The site on this head-tail connector protein from Psychrobacter posed a problem of mixed chemistry. A binder had to cover nonpolar side chains, including V53, L56, M57, P82 and L86, while accommodating charged neighbors such as E8, D50 and R14. All structures and binding effects described here came from prediction, and none was measured in a laboratory.

Target sequence: MAWVTLEEVKHHLRYDDDANDATLTMFIAAADSAINRYIDKDTPATGHDDIKVAALMLVGYFDDNRNVDNTAPTNGNYLPQPVVALLYPYRTPVVT

Starting binder, 87 residues: SDDIDKLIARTLLRVLERHLEAYKRSRSDEDLFQFKQFMIWLKKFAKTLSPELRKEFKKRVKSIYERFKRFDGDDDDDEFFEDFFNQ

Predicted structure:
């Protein structure tokens, strides 16, 4: 199940119709994927609010940056600073 | 909904406190930079909140900023943030 619902995203981003539902659903899936790659699978329940808020911020970032020639990094793995600040305590260790 | 906005605001305030405590512990320029950058982002973010929630959010951010100034003694950013806090 996704960290955030389409309804929550639409309220957060102030959408009042269904015209963007398919696009927002795709952004929710992309945000879930990016977050799950970043965080440890054993994240404690006390971190779930932080992750939910990170998902909302990340969907908002995707919605603001639909055009790839915007200021977003070209490598596709960029997480905005507020998202990193929210997720950092739960990050998967990168050292192997 | 208003519940989701309250969750976001509460969560972001917790993260700001986390940045302040990290800086207090390390006294490093990197942690100072991260605290100030997050403050700048919160100033921008507050414009997205409802008027009632924005007022409470600004009051709590101001409280955290005053604790930072008491610890650090740095008031160079006061002009930049006073506009935010007095709205």
């Amino acid at each position: 199940m996704a960290w955030v619902t389409l309804e929550e995203v639409k309220h957060h981003l102030r959408y009042d119709d269904d015209a963007n539902d398919a696009t927002l659903t795709m952004f929710i899936a992309a945000a879930d994927s990016a977050i799950n790659r970043y965080i440890d699978k054993d994240t404690p329940a006390t971190g779930h609010d932080d992750i939910k808020v990170a998902a909302l911020m990340l969907v908002g970032y995707f919605d603001d940056n639909r055009n790839v020639d915007n200021t977003a990094p070209t490598n596709g793995n960029y997480l905005p600073q507020p998202v990193v600040a929210l997720l950092y305590p739960y990050r998967t260790p990168v050292v192997t | 909904s208003d519940d989701i906005d309250k969750l976001i605001a509460r969560t972001l305030l917790r993260v700001l406190e986390r940045h302040l405590e990290a800086y207090k512990r390390s006294r490093s320029d990197e942690d100072l930079f991260q605290f100030k950058q997050f403050m700048i982002w919160l100033k921008k973010f507050a414009k997205t909140l409802s008027p009632e929630l924005r007022k409470e959010f600004k009051k709590r951010v101001k409280s955290i900023y005053e604790r930072f100034k008491r610890f650090d003694g740095d008031d160079d950013d006061d002009e930049f943030f006073e506009d935010f806090f007095n709205q």

The binder met the site with two helices. Helix 1 ran past target H12, V53 and L86, and helix 2 lay against target M57, P82 and A85. Each mutant was built on the best design so far, called the reference. All edits are to the binder.

## Mutant 1: position 4

I4L was predicted to leave binding about unchanged. Near the start of helix 1, isoleucine had touched target E8, and leucine added H11 and L56. Binder L7 meanwhile lost target K52 and V53, possibly offsetting the gain. The reference was kept.

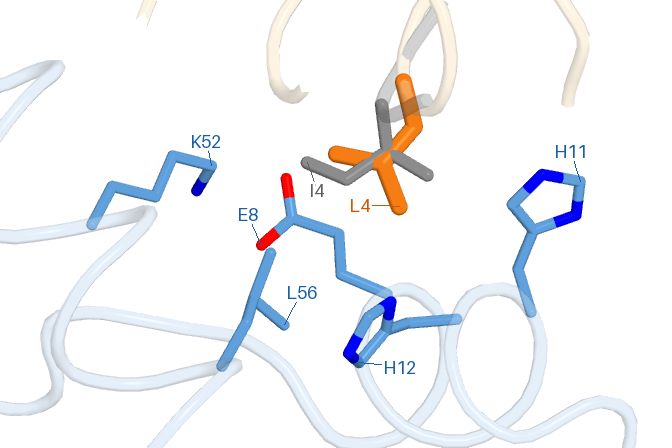
I4L near target E8, H11 and L56, with the old side chain gray, the new one orange and target residues blue. In every panel, a dashed line is a polar contact in that particular model; the text follows the consensus of the predictions, so the two can differ.

## Mutant 2: position 22

A22I was expected to enhance affinity and became the reference. Alanine, late in helix 1, had no stable partner, whereas isoleucine reached target P89, whose ring suits a nonpolar neighbor. The pose shifted, bringing binder V15 onto P89 too and letting binder H19 hydrogen-bond to the target A85 backbone.

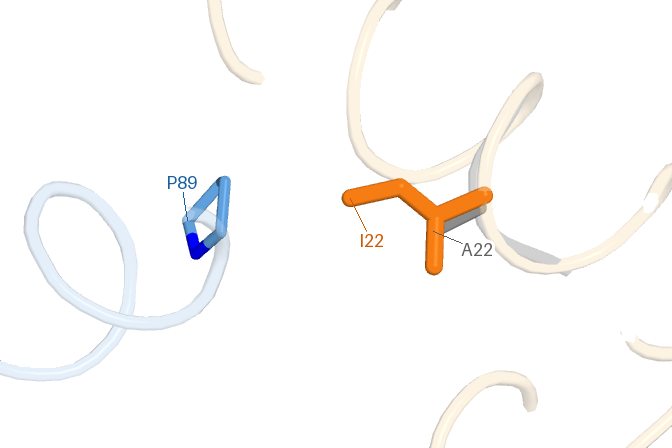
A22I near target P89, with the old binder overlaid on the new pose.

## Mutant 3: position 4

I4L, on the new reference, was computed to be strongly unfavorable. Leucine added target E8 and L56 to isoleucine's H11 and H12, but binder V15 and I22 both lost target P89. Gripping one end of the helix may have loosened the other.

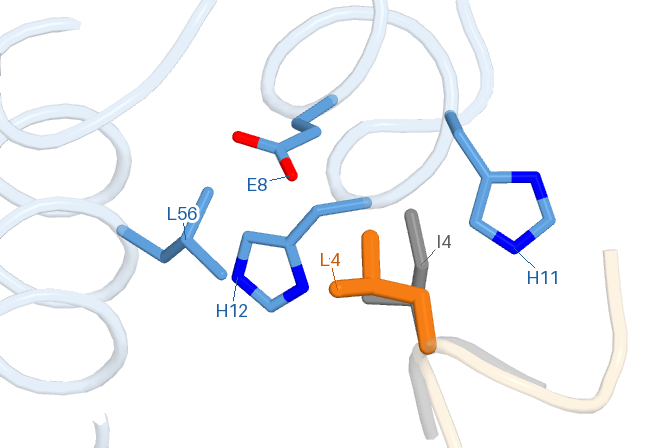
I4L near target E8, H11, H12 and L56, with the old binder overlaid on the new pose.

## Mutant 4: position 38

F38L was predicted to impair binding severely. Both side chains touched target A85 from helix 2, but with leucine, binder Q37 and W41 lost target Q81. The larger aromatic ring may have helped seat this helix.

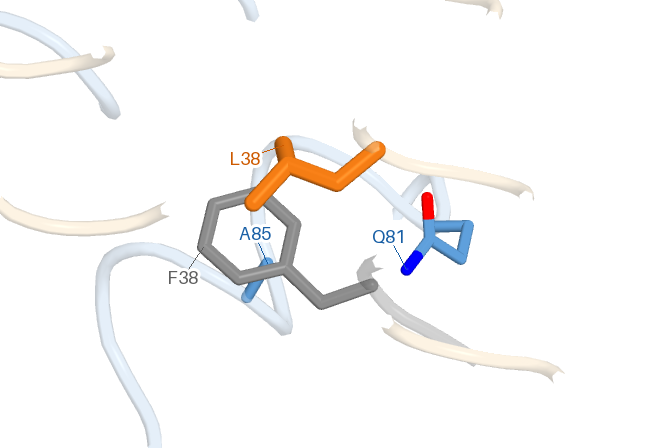
F38L beside target Q81 and A85.

## Mutant 5: position 8

For I8T, little change in affinity was expected, and the reference stood. In this pose, isoleucine on helix 1 only grazed target H12, V53 and M57, so a smaller, polar threonine that grazed M57 alone probably had little to lose.

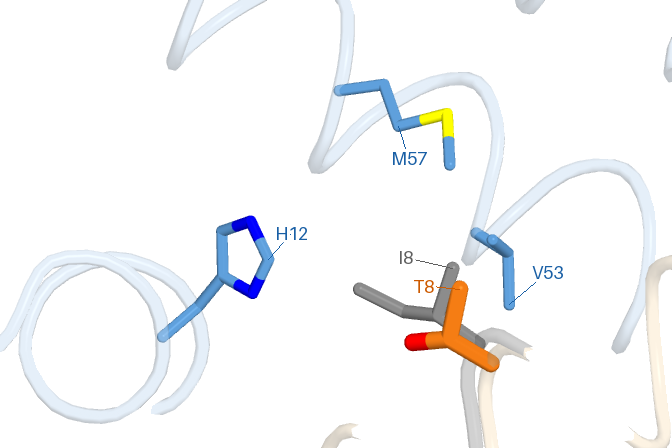
I8T beside target H12, V53 and M57.

## Mutant 6: positions 11 and 38

T11V+F38L was computed to be highly unfavorable. Valine on helix 1 kept threonine's contacts with target D50 and V53 and added D49, while position 38 lost target A85 in a shifted pose. F38L had been costly alone, so valine's share was unclear.

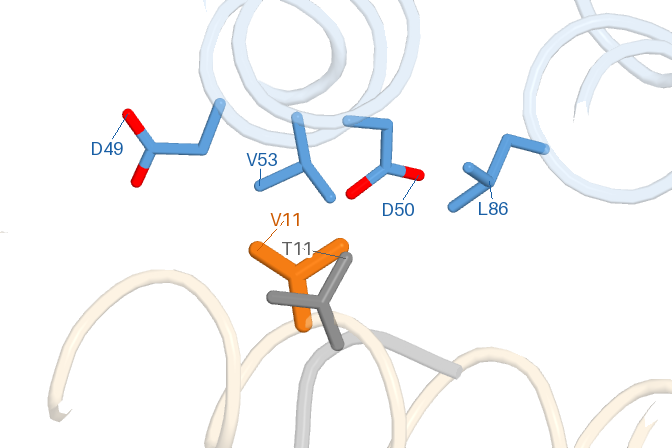
T11V beside target D49, D50, V53 and L86.

## Mutant 7: positions 8 and 11

I8T+T11V was expected to reduce affinity. Binder T8 again only brushed target M57, and V11 retained target D50 and V53. Because I8T alone had been neutral, suspicion fell on T11V: a hydroxyl may suit the charged D50 better than a methyl does.

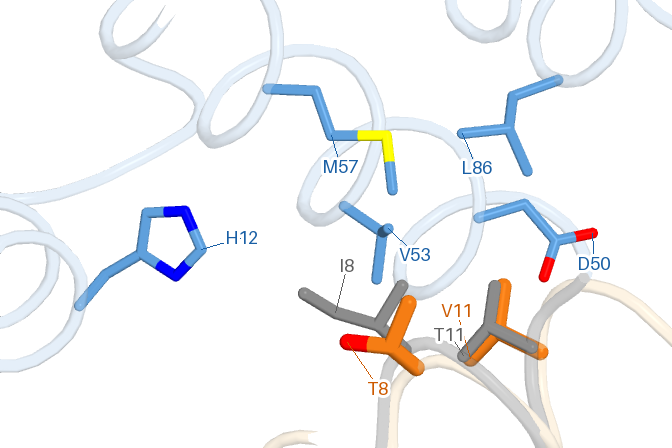
T11V and I8T beside target H12, D50, V53 and M57.

## Mutant 8: positions 4, 18, 19 and 30

I4F+R18I+H19L+E30D was predicted to impair binding greatly. The binder took a different pose, with position 4 moving from target H11 and H12 to E8 and K52, and position 18 from P89 to A85. Binder L19, unable to make histidine's hydrogen bond, lay on target Q81 and P82, and D30 had no lasting partner. No single edit could be blamed.

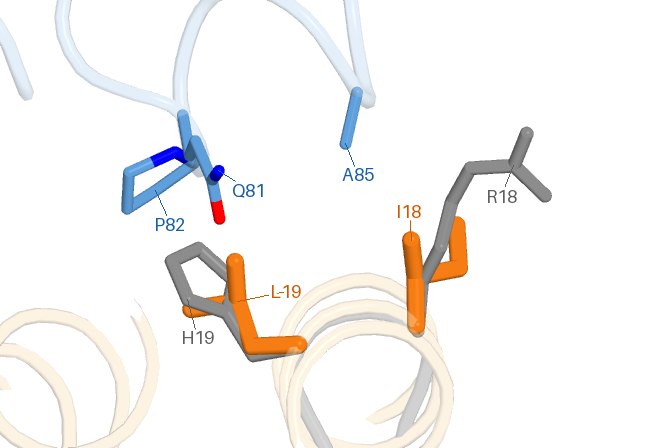
H19L and R18I near target Q81, P82 and A85, with the old binder overlaid on the new pose.

## Mutant 9: positions 12, 14, 30 and 38

L12I+R14M+E30Q+F38N was computed to be very unfavorable, and no reliable pose emerged. The edits removed the charge that paired binder R14 with target D50, replaced the ring on target A85 with a polar amide, and reshaped the side chain on target L86. Their effects could not be separated.

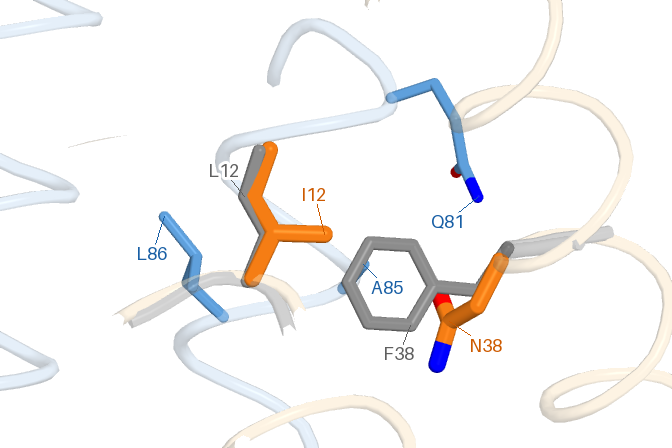
F38N and L12I near target Q81, A85 and L86, with the mutant overlaid on the earlier pose.

## Mutant 10: positions 1, 14, 30 and 38

A large reduction in affinity was expected for S1G+R14A+E30R+F38Q, whose placement was also uncertain. Binder S1 and E30 had made only marginal contacts, so losing the salt bridge to target D50 and the ring on target A85 seemed the likelier cause.

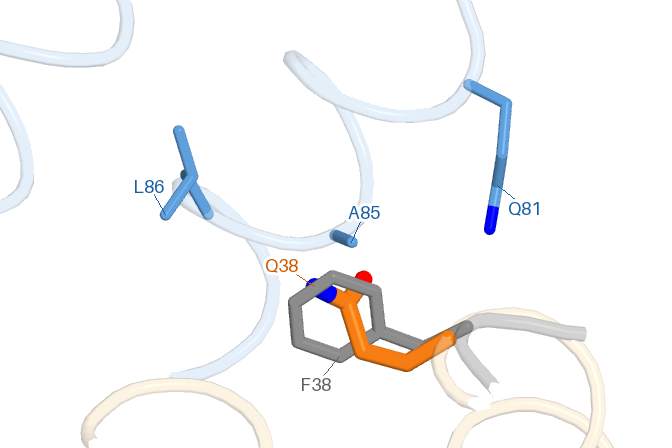
F38Q near target Q81, A85 and L86, with the mutant overlaid on the earlier pose.

## Mutant 11: positions 8, 30, 31 and 37

I8Y+E30G+D31A+Q37N was predicted to impair binding sharply. Tyrosine lay against target H12, V53, L56 and M57 in a shifted pose, but the three edited helix 2 positions lost their partners. Binder D31 had hydrogen-bonded to target Y88 and paired with R91, and Q37 had bonded to target Q81. These polar losses may have outweighed the added packing.

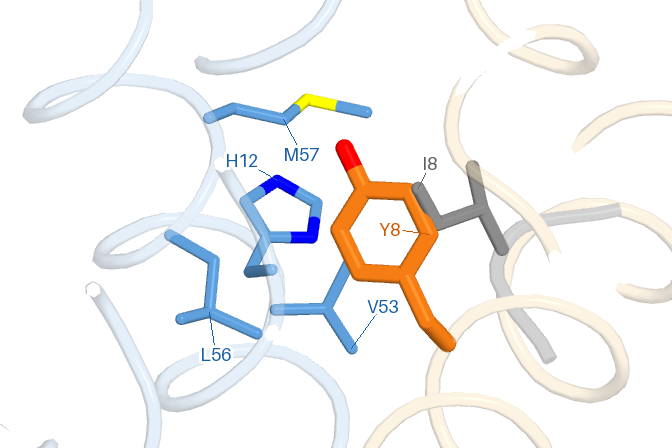
I8Y beside target H12, V53, L56 and M57.

## Mutant 12: position 14

R14V alone was computed to be strongly unfavorable. The binder's arginine on helix 1 had formed a salt bridge with target D50, and the short, uncharged valine found no consistent partner. This supported a role for that charge pair in mutants 9 and 10.

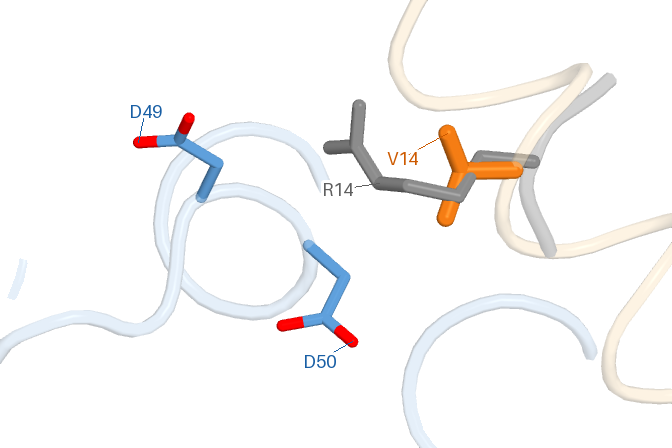
R14V beside target D49 and D50.

## Mutant 13: positions 34 and 41

Q34V+W41M was predicted to improve binding and became the reference. On helix 2, position 34 moved from target Y88 to Q81, while methionine kept tryptophan's contacts with M57 and P82 but lost Q81. The pose shifted, restoring the starting salt bridge between binder D5 and target R14. The gain may have come from this reseating, and neither edit was isolated.

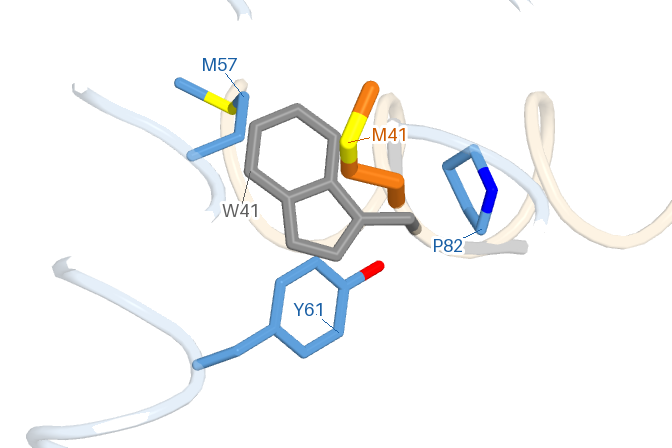
W41M near target M57, Y61 and P82, with the old binder overlaid on the new pose.

## Mutant 14: position 41

M41V was expected to reduce affinity considerably. Valine still touched target M57 and P82, though binder I8 lost M57 and binder L12 lost target V53 and L86. A short, branched side chain probably filled this nonpolar space less well.

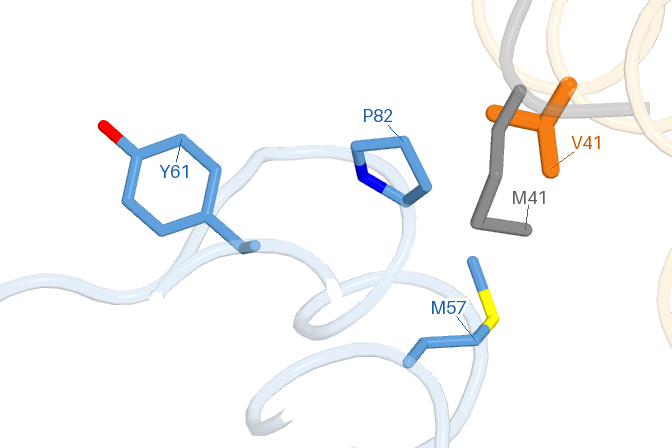
M41V beside target M57, Y61 and P82.

## Mutant 15: positions 4, 19, 41 and 77

I4L+H19Q+M41W+D77I was computed to be favorable, and all four edits were carried forward. Tryptophan extended methionine's contacts to target Y61, P80 and V83, leucine added H11, and glutamine settled onto A85. Position 77, in helix 4, stayed out of contact. The broad indole ring was a plausible but unproven contributor. Binder I8 and L12 lost the same contacts as in mutant 14, so those losses alone could not explain that result.

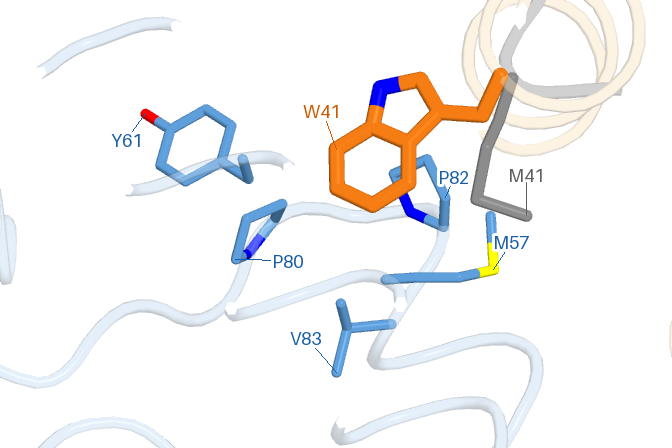
M41W beside target M57, Y61, P80, P82 and V83.

## Mutant 16: positions 34 and 48

V34T+T48S was expected to enhance affinity and became the reference. Where valine had skimmed target Q81 and A85, the similarly shaped threonine hydrogen-bonded to Q81. Farther along helix 2, serine kept the backbone hydrogen bond to target R14 and added a second bond. Either new polar contact could have helped.

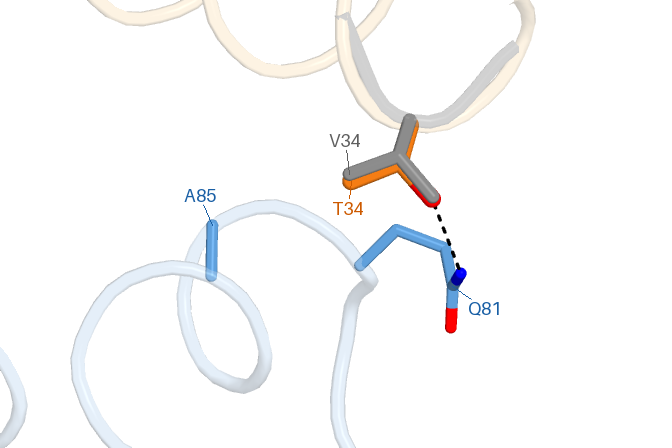
V34T beside target Q81 and A85.

## Mutant 17: positions 1, 5, 15 and 41

S1Q+D5E+V15L+W41M was predicted to impair binding heavily. Position 1 lost its backbone bond to target H11, and position 5 traded its salt bridge with target R14 for H11. Binder L15 kept target L86 but lost A85, and methionine retained only M57 of tryptophan's partners. The cost may have been shared.

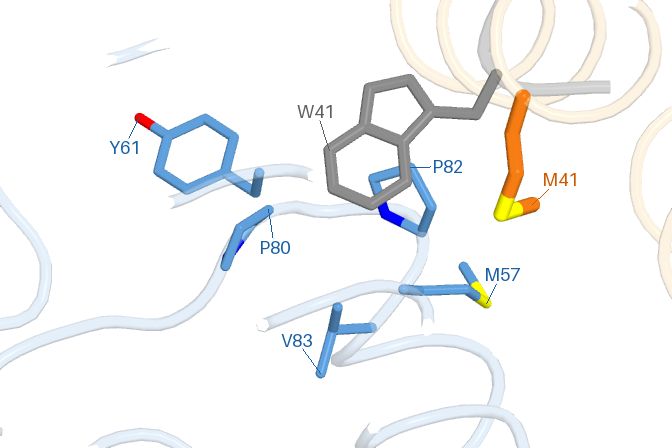
W41M beside target M57, Y61, P80, P82 and V83.

## Mutant 18: positions 8 and 14

I8L+R14Q was computed to be highly unfavorable, with no dependable pose. Binder I8 had rested on target H12, V53 and L56, and leucine might have fitted differently. Neutral glutamine could not preserve the salt bridge to target D50, the likelier cause given R14V.

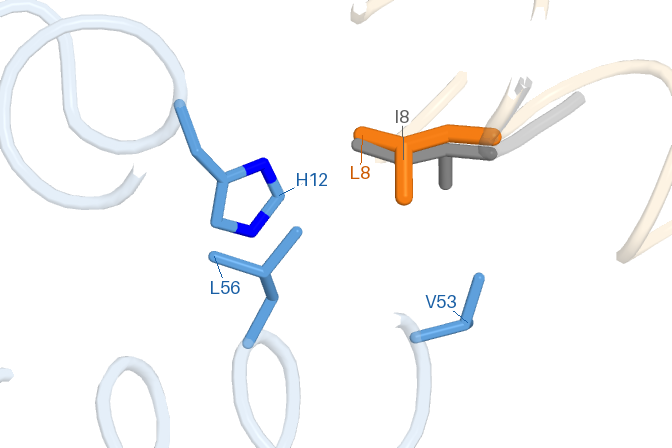
I8L beside target H12, V53 and L56.

## Mutant 19: position 4

L4N was expected to reduce affinity greatly. Leucine had covered target E8, H11 and L56, whereas asparagine kept only H11. Although similar in size, its polar amide was probably a poor partner for L56.

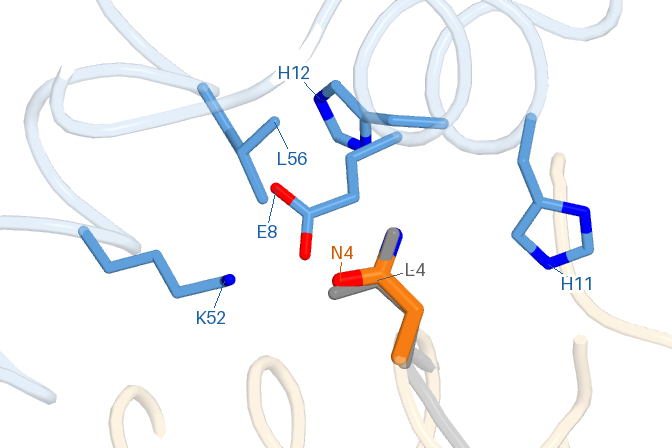
L4N near target E8, H11 and L56.

## What the site favored

Mutant 16 was the best design overall, with a confidently modelled interface and predicted binding far better than the start. It carried I4L+H19Q+A22I+Q34T+T48S+D77I.

Final binder: SDDLDKLIARTLLRVLERQLEIYKRSRSDEDLFTFKQFMIWLKKFAKSLSPELRKEFKKRVKSIYERFKRFDGDDDIDEFFEDFFNQ

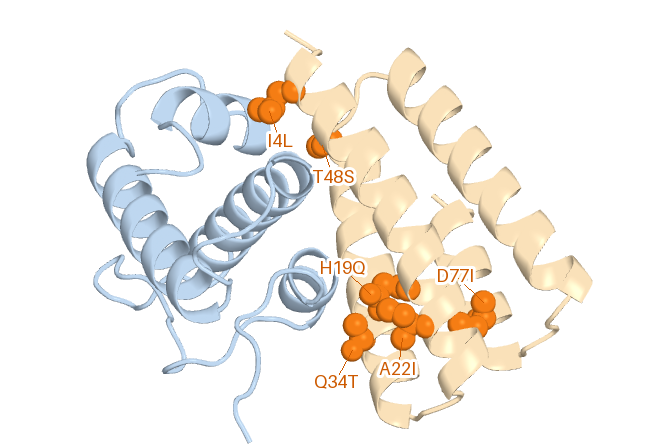
The final complex, with the target pale blue, the binder pale orange and side chains that differ from the start as orange spheres.

The predictions favored a nonpolar core with matched polar partners around it. On binder helix 1, they favored an aliphatic residue at 4 near target L56, with leucine's merit depending on the background, and isoleucine at 22 near target Y88 and P89. Arginine at 14 opposite target D50 was the clearest preference, since every mutant that replaced it fared far worse. Threonine seemed preferable to valine at 11, while position 8 tolerated threonine in the pose tested.

On binder helix 2, the predictions favored phenylalanine at 38 and a large nonpolar side chain at 41, tryptophan or in one background methionine, against target M57 and P82. Small hydroxyl residues at 34 and 48, facing target Q81 and R14, were favorable as a pair. The changes to avoid were removing the charge at binder position 14, shrinking 38, shortening 41 to valine and placing a polar amide at 4.